# Shaping a nanobody against a YbaB/EbfC protein

The target was a YbaB/EbfC DNA-binding family protein from Micromonosporaceae.

Target sequence: MRAFENQEEVLALIERVRARNQHDTARLESYLAEAGALTGEGFSEDGSVRAEVDEDGLVSRLDIPDSALRRGAHLAEMIMVAIREAQADRALRLTELGQGINGERTAERVRDAIPEHTRDRIAERRRGDGRG

Starting nanobody, numbered sequentially along the chain: QVQLVESGGGLVQAGGSLRLSCAASGATSSLYQITWFRQAPGKEREFVAAVRWSDGRTTYLPSVKGRFTISRDNAKNTVYLQMSSLKPEDTAVYYCGGHDRNGPSYGHLYQYWGQGTQVTVSS

All structures and binding effects described here were computed, not measured.

## CDR2 and CDR3 along the target's loops

The first design combined R57K in CDR2 with L109Y in CDR3, and predicted affinity increased. Lysine kept arginine's salt bridge to target E55. Leucine had rested against target R93 and L97, whereas tyrosine lay against L38 and R93 and hydrogen-bonded to T39, including its backbone. The pose shifted, and binder Q33 gained a hydrogen bond to the backbone of target A37. Tyrosine's polar tip offered the likelier explanation, though neither substitution was tested alone. This design became the current lead.

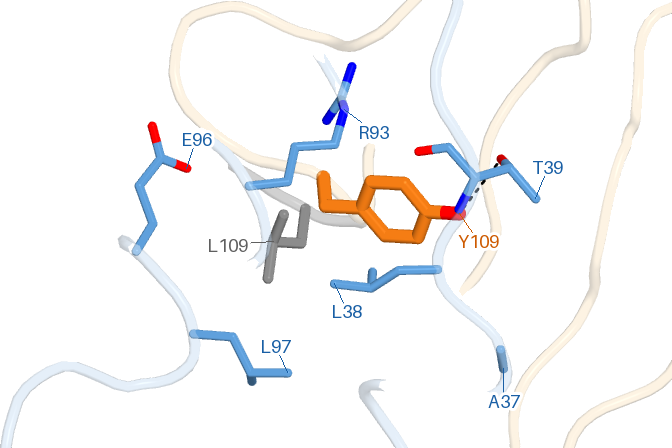
L109Y near target L38, T39, R93 and L97, with the old side chain gray, the new one orange and target residues blue. The close-ups each come from a single predicted structure, whose polar contacts are dashed; the text follows the consensus of the predictions, so the two can differ.

H108Q, in CDR3, scored level with the current lead. Histidine and glutamine both only grazed target R93, so there was little contact to gain or lose. The substitution was not kept.

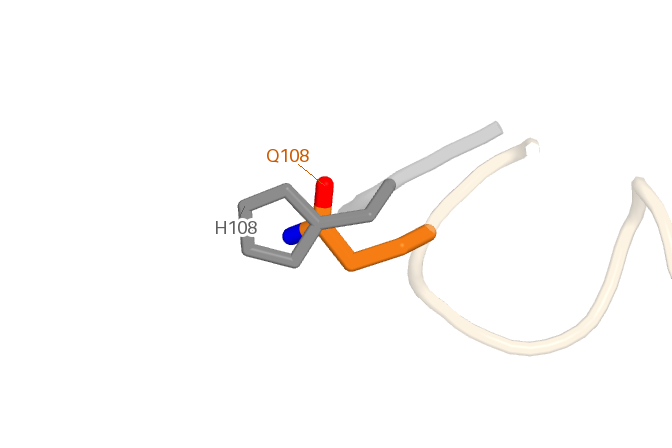
H108Q, with no target residue close enough to be drawn.

With T59V in CDR2 and Y106F in CDR3, the nanobody scored far below the current lead. Threonine had sat against target A37, and tyrosine against R126 and G128 near the target's C-terminus. Each substitution removed a hydroxyl while roughly preserving shape. No reliable complex emerged, so the loss could not be traced to either site.

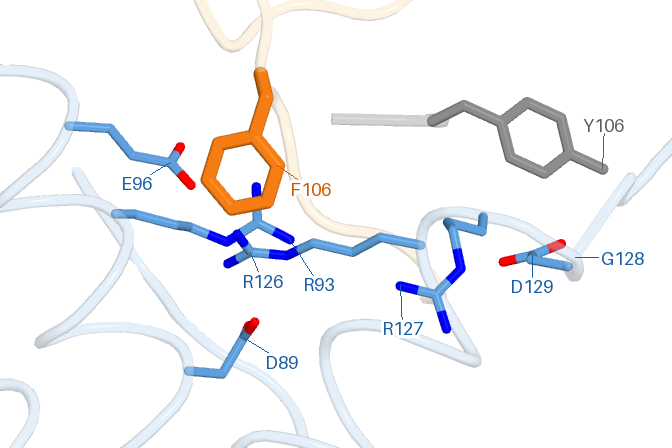
Y106F laid onto the earlier design's pose, near target R93, R126 and G128.

Q33L in CDR1 and R101M in CDR3 came out behind in the prediction. Leucine still touched target A37 but could not make glutamine's hydrogen bond to its backbone. Methionine retained arginine's backbone hydrogen bond to target R50 and its contact with R61, without the positive charge. Binder Y110 also lost its hold on target E34. The missing hydrogen bonds may have outweighed any relief from charge repulsion.

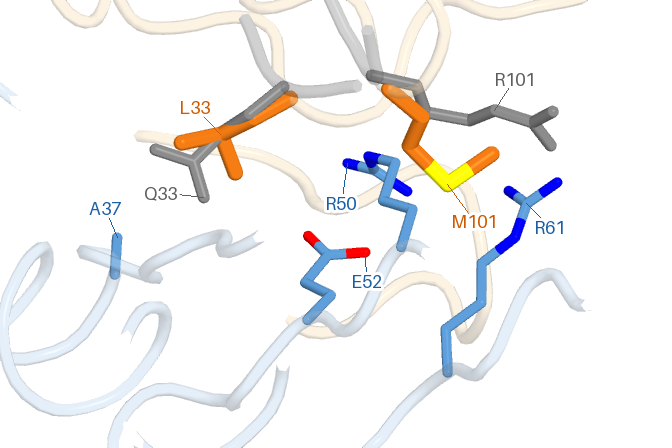
R101M and Q33L with target A37, R50, E52 and R61.

Pairing T59I with Y109F lowered predicted affinity sharply, and the model found no dependable pose. Isoleucine put a larger, nonpolar group where threonine had met target A37, while phenylalanine lacked the hydroxyl that tyrosine could offer target T39. Either could have mattered, although this was another severe loss involving binder T59.

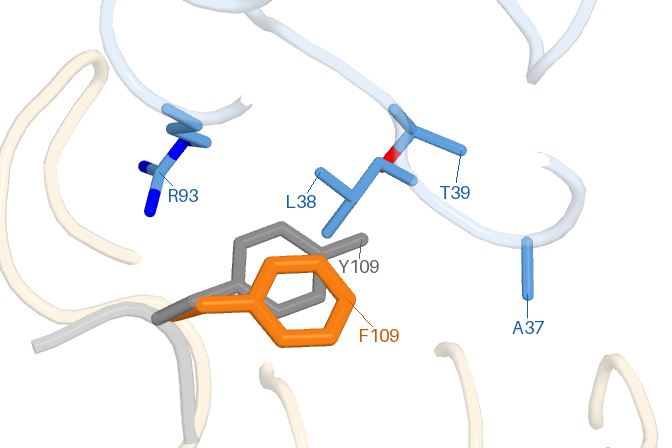
Y109F laid onto the earlier design's pose, beside target A37, L38, T39 and R93.

## CDR3 around target R93, and the CDR2 edge

The design carrying P104Q and Y109P was predicted to bind more weakly than the current lead. Position 104 traded contact with target R93 for R125. Proline at 109 still met target L38 but gave up R93 and the hydrogen bonds to T39. Binder T59 picked up a contact with target A33, which apparently did not compensate.

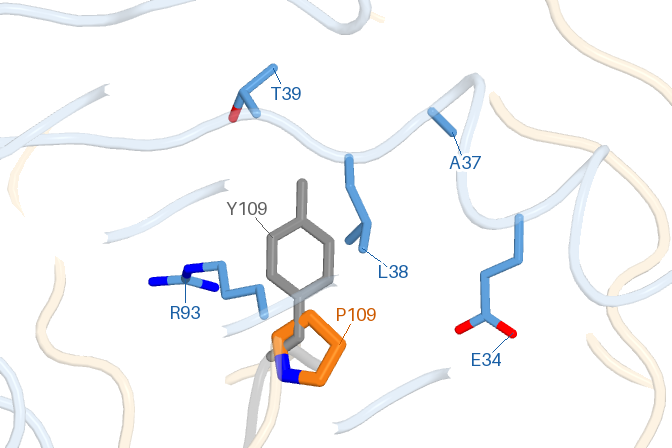
Y109P near target L38, T39 and R93.

R52Y in CDR2, together with H108S, came out far behind in the prediction. Binder R52 had formed a salt bridge with target E55, which a neutral aromatic ring could not reproduce, while H108 had been at the fringe of the interface. The complex could not be modelled with confidence, leaving the new contacts unknown.

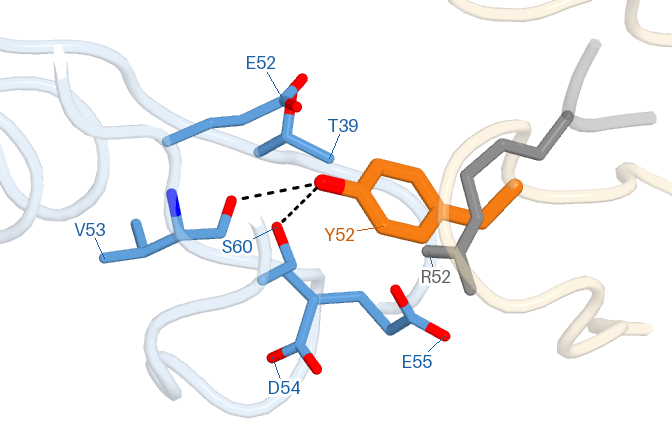
R52Y near target T39, E52, D54 and E55.

H108S on its own scored above the current lead and replaced it. Serine, like histidine, merely brushed target R93, but nearby binder S105 gained contact with target R125. The smaller side chain may have helped the loop settle. This result also pointed to R52Y as the likely cause of the previous design's drop.

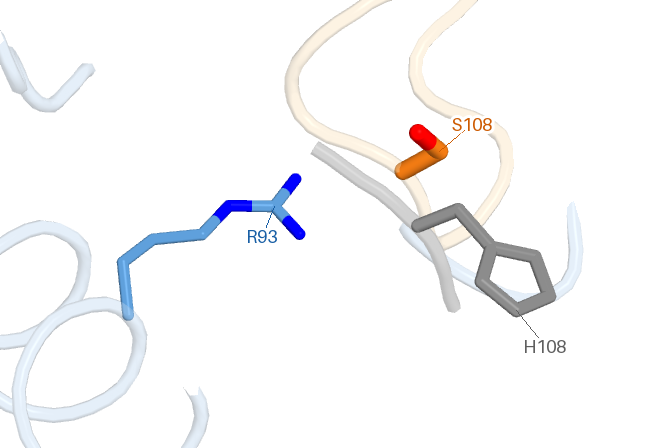
H108S beside target R93.

## The charged strands

Predicted affinity fell steeply with R101D and S105Y, both in CDR3. In the current lead, binder R101 formed a salt bridge with target E52 despite lying near the positive R50 and R61. Aspartate reversed that arrangement, pairing with R61 but facing the like charge of E52, and the backbone hydrogen bond to R50 disappeared. Tyrosine at 105 leaned on target R93, abandoning serine's hydrogen bond to E41 and contact with R125. The pose shifted too, so the new salt bridge came amid broad disruption.

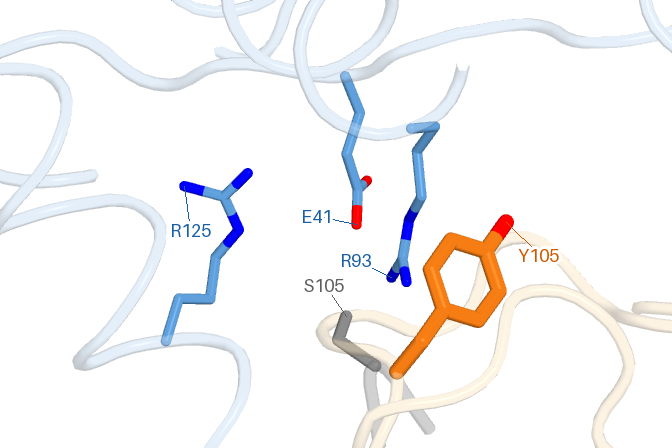
S105Y among target E41, R93 and R125.

D55S in CDR2 and H99R in CDR3 were predicted to tighten binding, and both were carried forward. Histidine had hardly reached target T39, but the longer arginine formed a salt bridge with E41, albeit close to the positive R93. Binder Y32 gained hydrogen bonds to target T39 and E52, while R101 lost its backbone bond to R50. Neither residue at 55 made steady contact. The salt bridge was a plausible contributor, as was removing a negative charge from a loop facing acidic target residues.

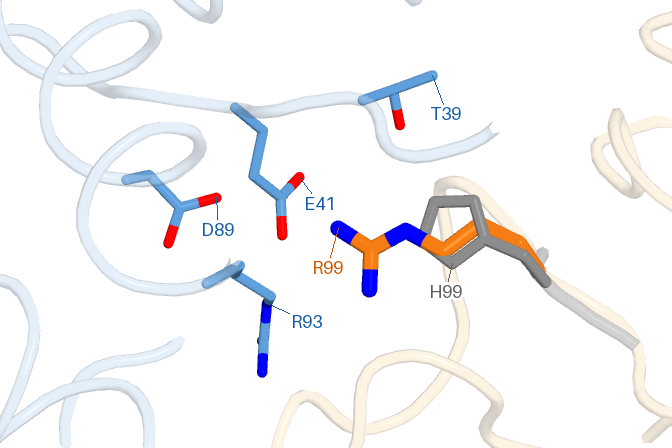
H99R with target T39, E41, D89 and R93.

## The C-terminal arginines and the loop around target E55

Y106P left predicted affinity essentially unchanged and was set aside. Tyrosine by then only skimmed target R126, and proline made similarly faint contacts with R93 and the stretch from R125 to G128. Binder T59 gained contact with target A37, while Y32 lost its hydrogen bond to E52. The aromatic ring seemed dispensable here.

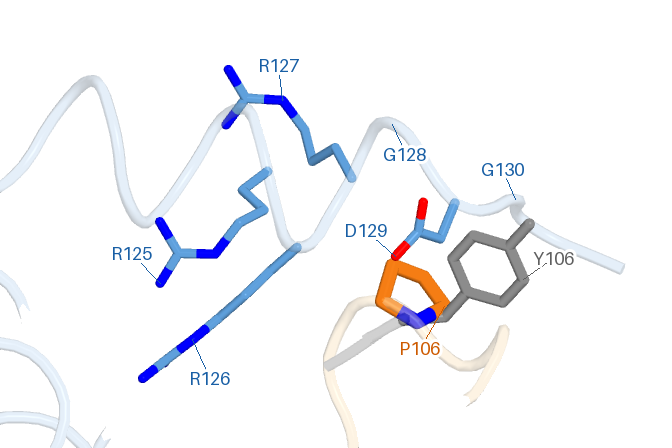
Y106P beside the target stretch from R125 to G130.

A design with S55V and Y109F scored below the current lead. Position 55 still had no stable partner. Phenylalanine preserved tyrosine's contacts with target L38, T39 and R93 but lost the hydrogen bonds to T39, while binder S105 gained one to E41. This suggested that the hydroxyl mattered beyond the ring's fit, though valine could have contributed to the loss.

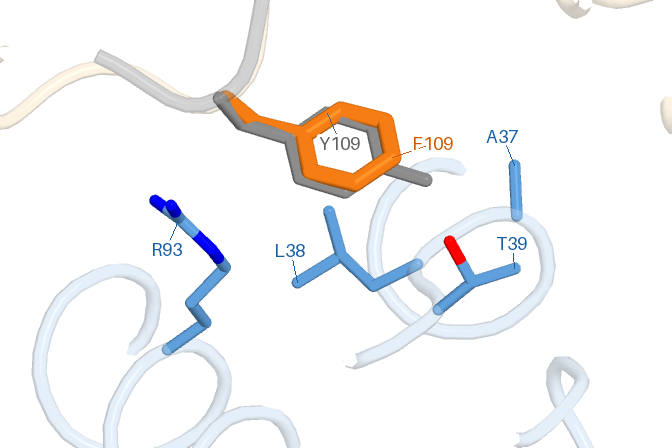
Y109F with target A37, L38, T39 and R93.

R52N combined with Y106P came out ahead in the prediction and became the current lead. Arginine had spanned target T39, D54 and E55, forming a salt bridge with the last. The shorter asparagine hydrogen-bonded to E55 instead, and binder S54 and S55 gained hydrogen bonds to target E52 and E55, respectively, although Y32 lost its bond to E52. P106 now nestled against target R125 and R126, with a backbone hydrogen bond to R93. Since Y106P alone had been neutral, the gain probably came from R52N or from the combination, perhaps by letting CDR2 approach more closely.

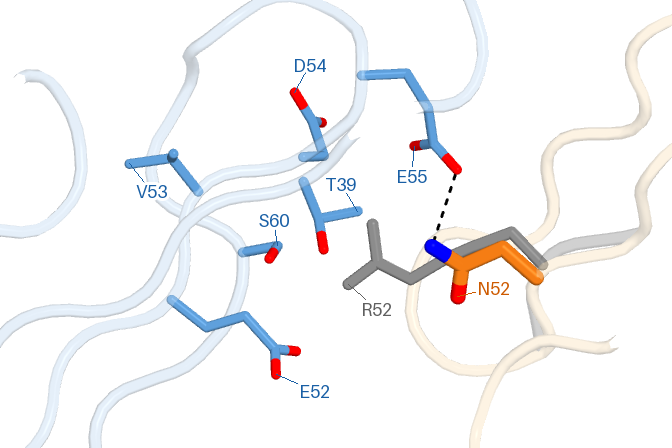
R52N near target T39, E52, D54 and E55.

## The aromatic residues facing target T39 and E34

R101S with Y109R was predicted to bind far more weakly. Serine hydrogen-bonded to target E41 and R50 but surrendered arginine's salt bridge to E52. Arginine at 109 turned toward target E34 and L97, forming a salt bridge with E34 and leaving tyrosine's site at L38, T39 and R93. Binder Y32 also came away from target T39 and E52. New polar contacts, including one from binder R99 to the T39 backbone, apparently could not replace those lost.

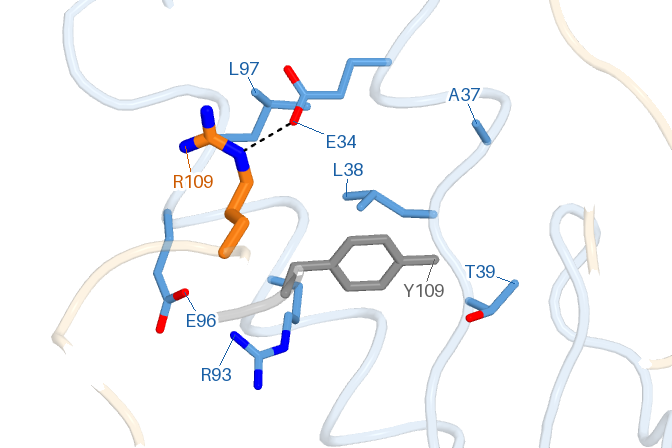
Y109R among target E34, L38, T39, R93 and L97.

Y32R in CDR1 and S55R in CDR2 also scored far below the current lead. Tyrosine had hydrogen-bonded to target T39 and lain against E52, whereas arginine ended up near the like charge of target R61. Binder R55 exchanged serine's hydrogen bond to target E55 for a salt bridge with D54. Meanwhile, binder R99 and R101 lost their salt bridges, suggesting that the added bulk and charge had unsettled the neighboring interface.

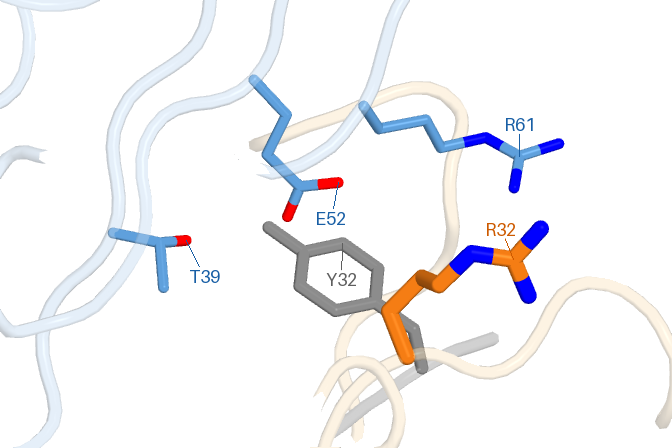
Y32R with target T39, E52 and R61.

Predicted affinity decreased with S108Y and Y110F. Position 108 remained in only glancing contact with target R93. Without its hydroxyl, the ring at 110 lost the hydrogen bond to target E34 and scarcely met that residue. Binder Y32 and P106 also lost close contact with target T39 and R126, respectively. Both the missing hydroxyl and the bulk at 108 were plausible causes, and neither substitution was kept.

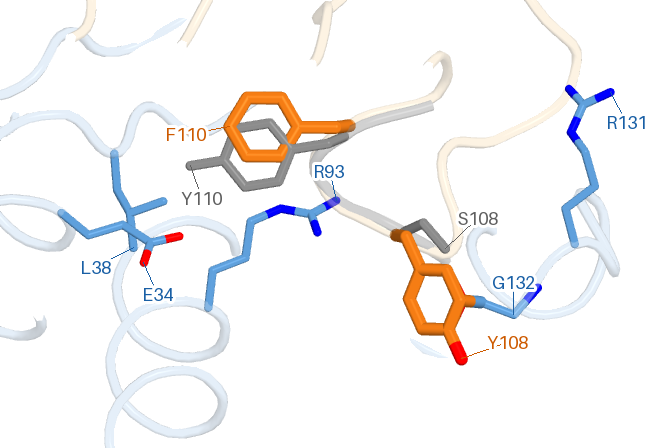
Y110F and S108Y near target E34, L38 and R93.

## The complete interface

The best design overall carried R52N, D55S, R57K, H99R, Y106P, H108S and L109Y. It scored far above the starting nanobody, with a confidently predicted interface.

Final sequence: QVQLVESGGGLVQAGGSLRLSCAASGATSSLYQITWFRQAPGKEREFVAAVNWSSGKTTYLPSVKGRFTISRDNAKNTVYLQMSSLKPEDTAVYYCGGRDRNGPSPGSYYQYWGQGTQVTVSS

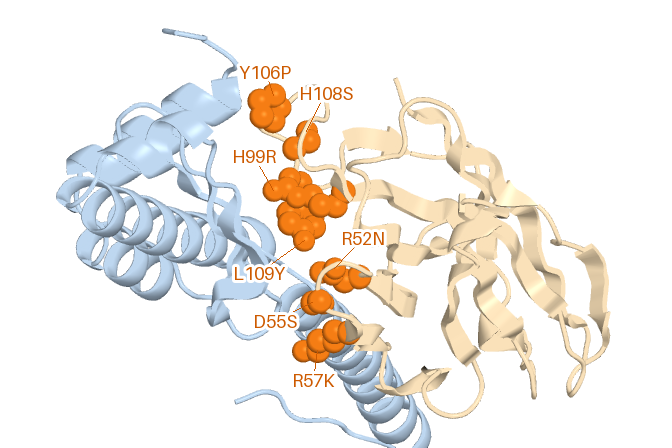
The final complex, with the target pale blue, the binder pale orange and side chains that differ from the start as orange spheres.

The predictions favored tyrosines at binder positions 32, 109 and 110, where a ring could carry a hydroxyl to target T39 or E34. Binder Q33 added a hydrogen bond to the backbone of target A37. The target's strands suited arginines at 99 and 101, paired with E41 and E52, even with positive target residues nearby.

At the acidic loop, the preferred CDR2 was small and polar: binder N52 and S55 bonded to target E55, and S54 to E52, while K57 formed a salt bridge with D56. In CDR3, serine was favored at 108, and the backbone of P106 and G107 engaged target R93, with G107 also bonding to R126.

The framework contributed as well, though these positions were never varied. Binder F37, F47 and L61 supplied hydrophobic side chains against the target surface from E29 to A37, and E44 paired with target R27.

The predictions argued against stripping the tyrosine hydroxyls, putting an aromatic ring at 52, replacing Q33 or T59 with nonpolar residues, or removing the positive charge at 101. Most of those warnings came from paired substitutions, so individual blame remained uncertain. They also argued against trading established contacts for a new salt bridge, since several designs that did so came out far behind.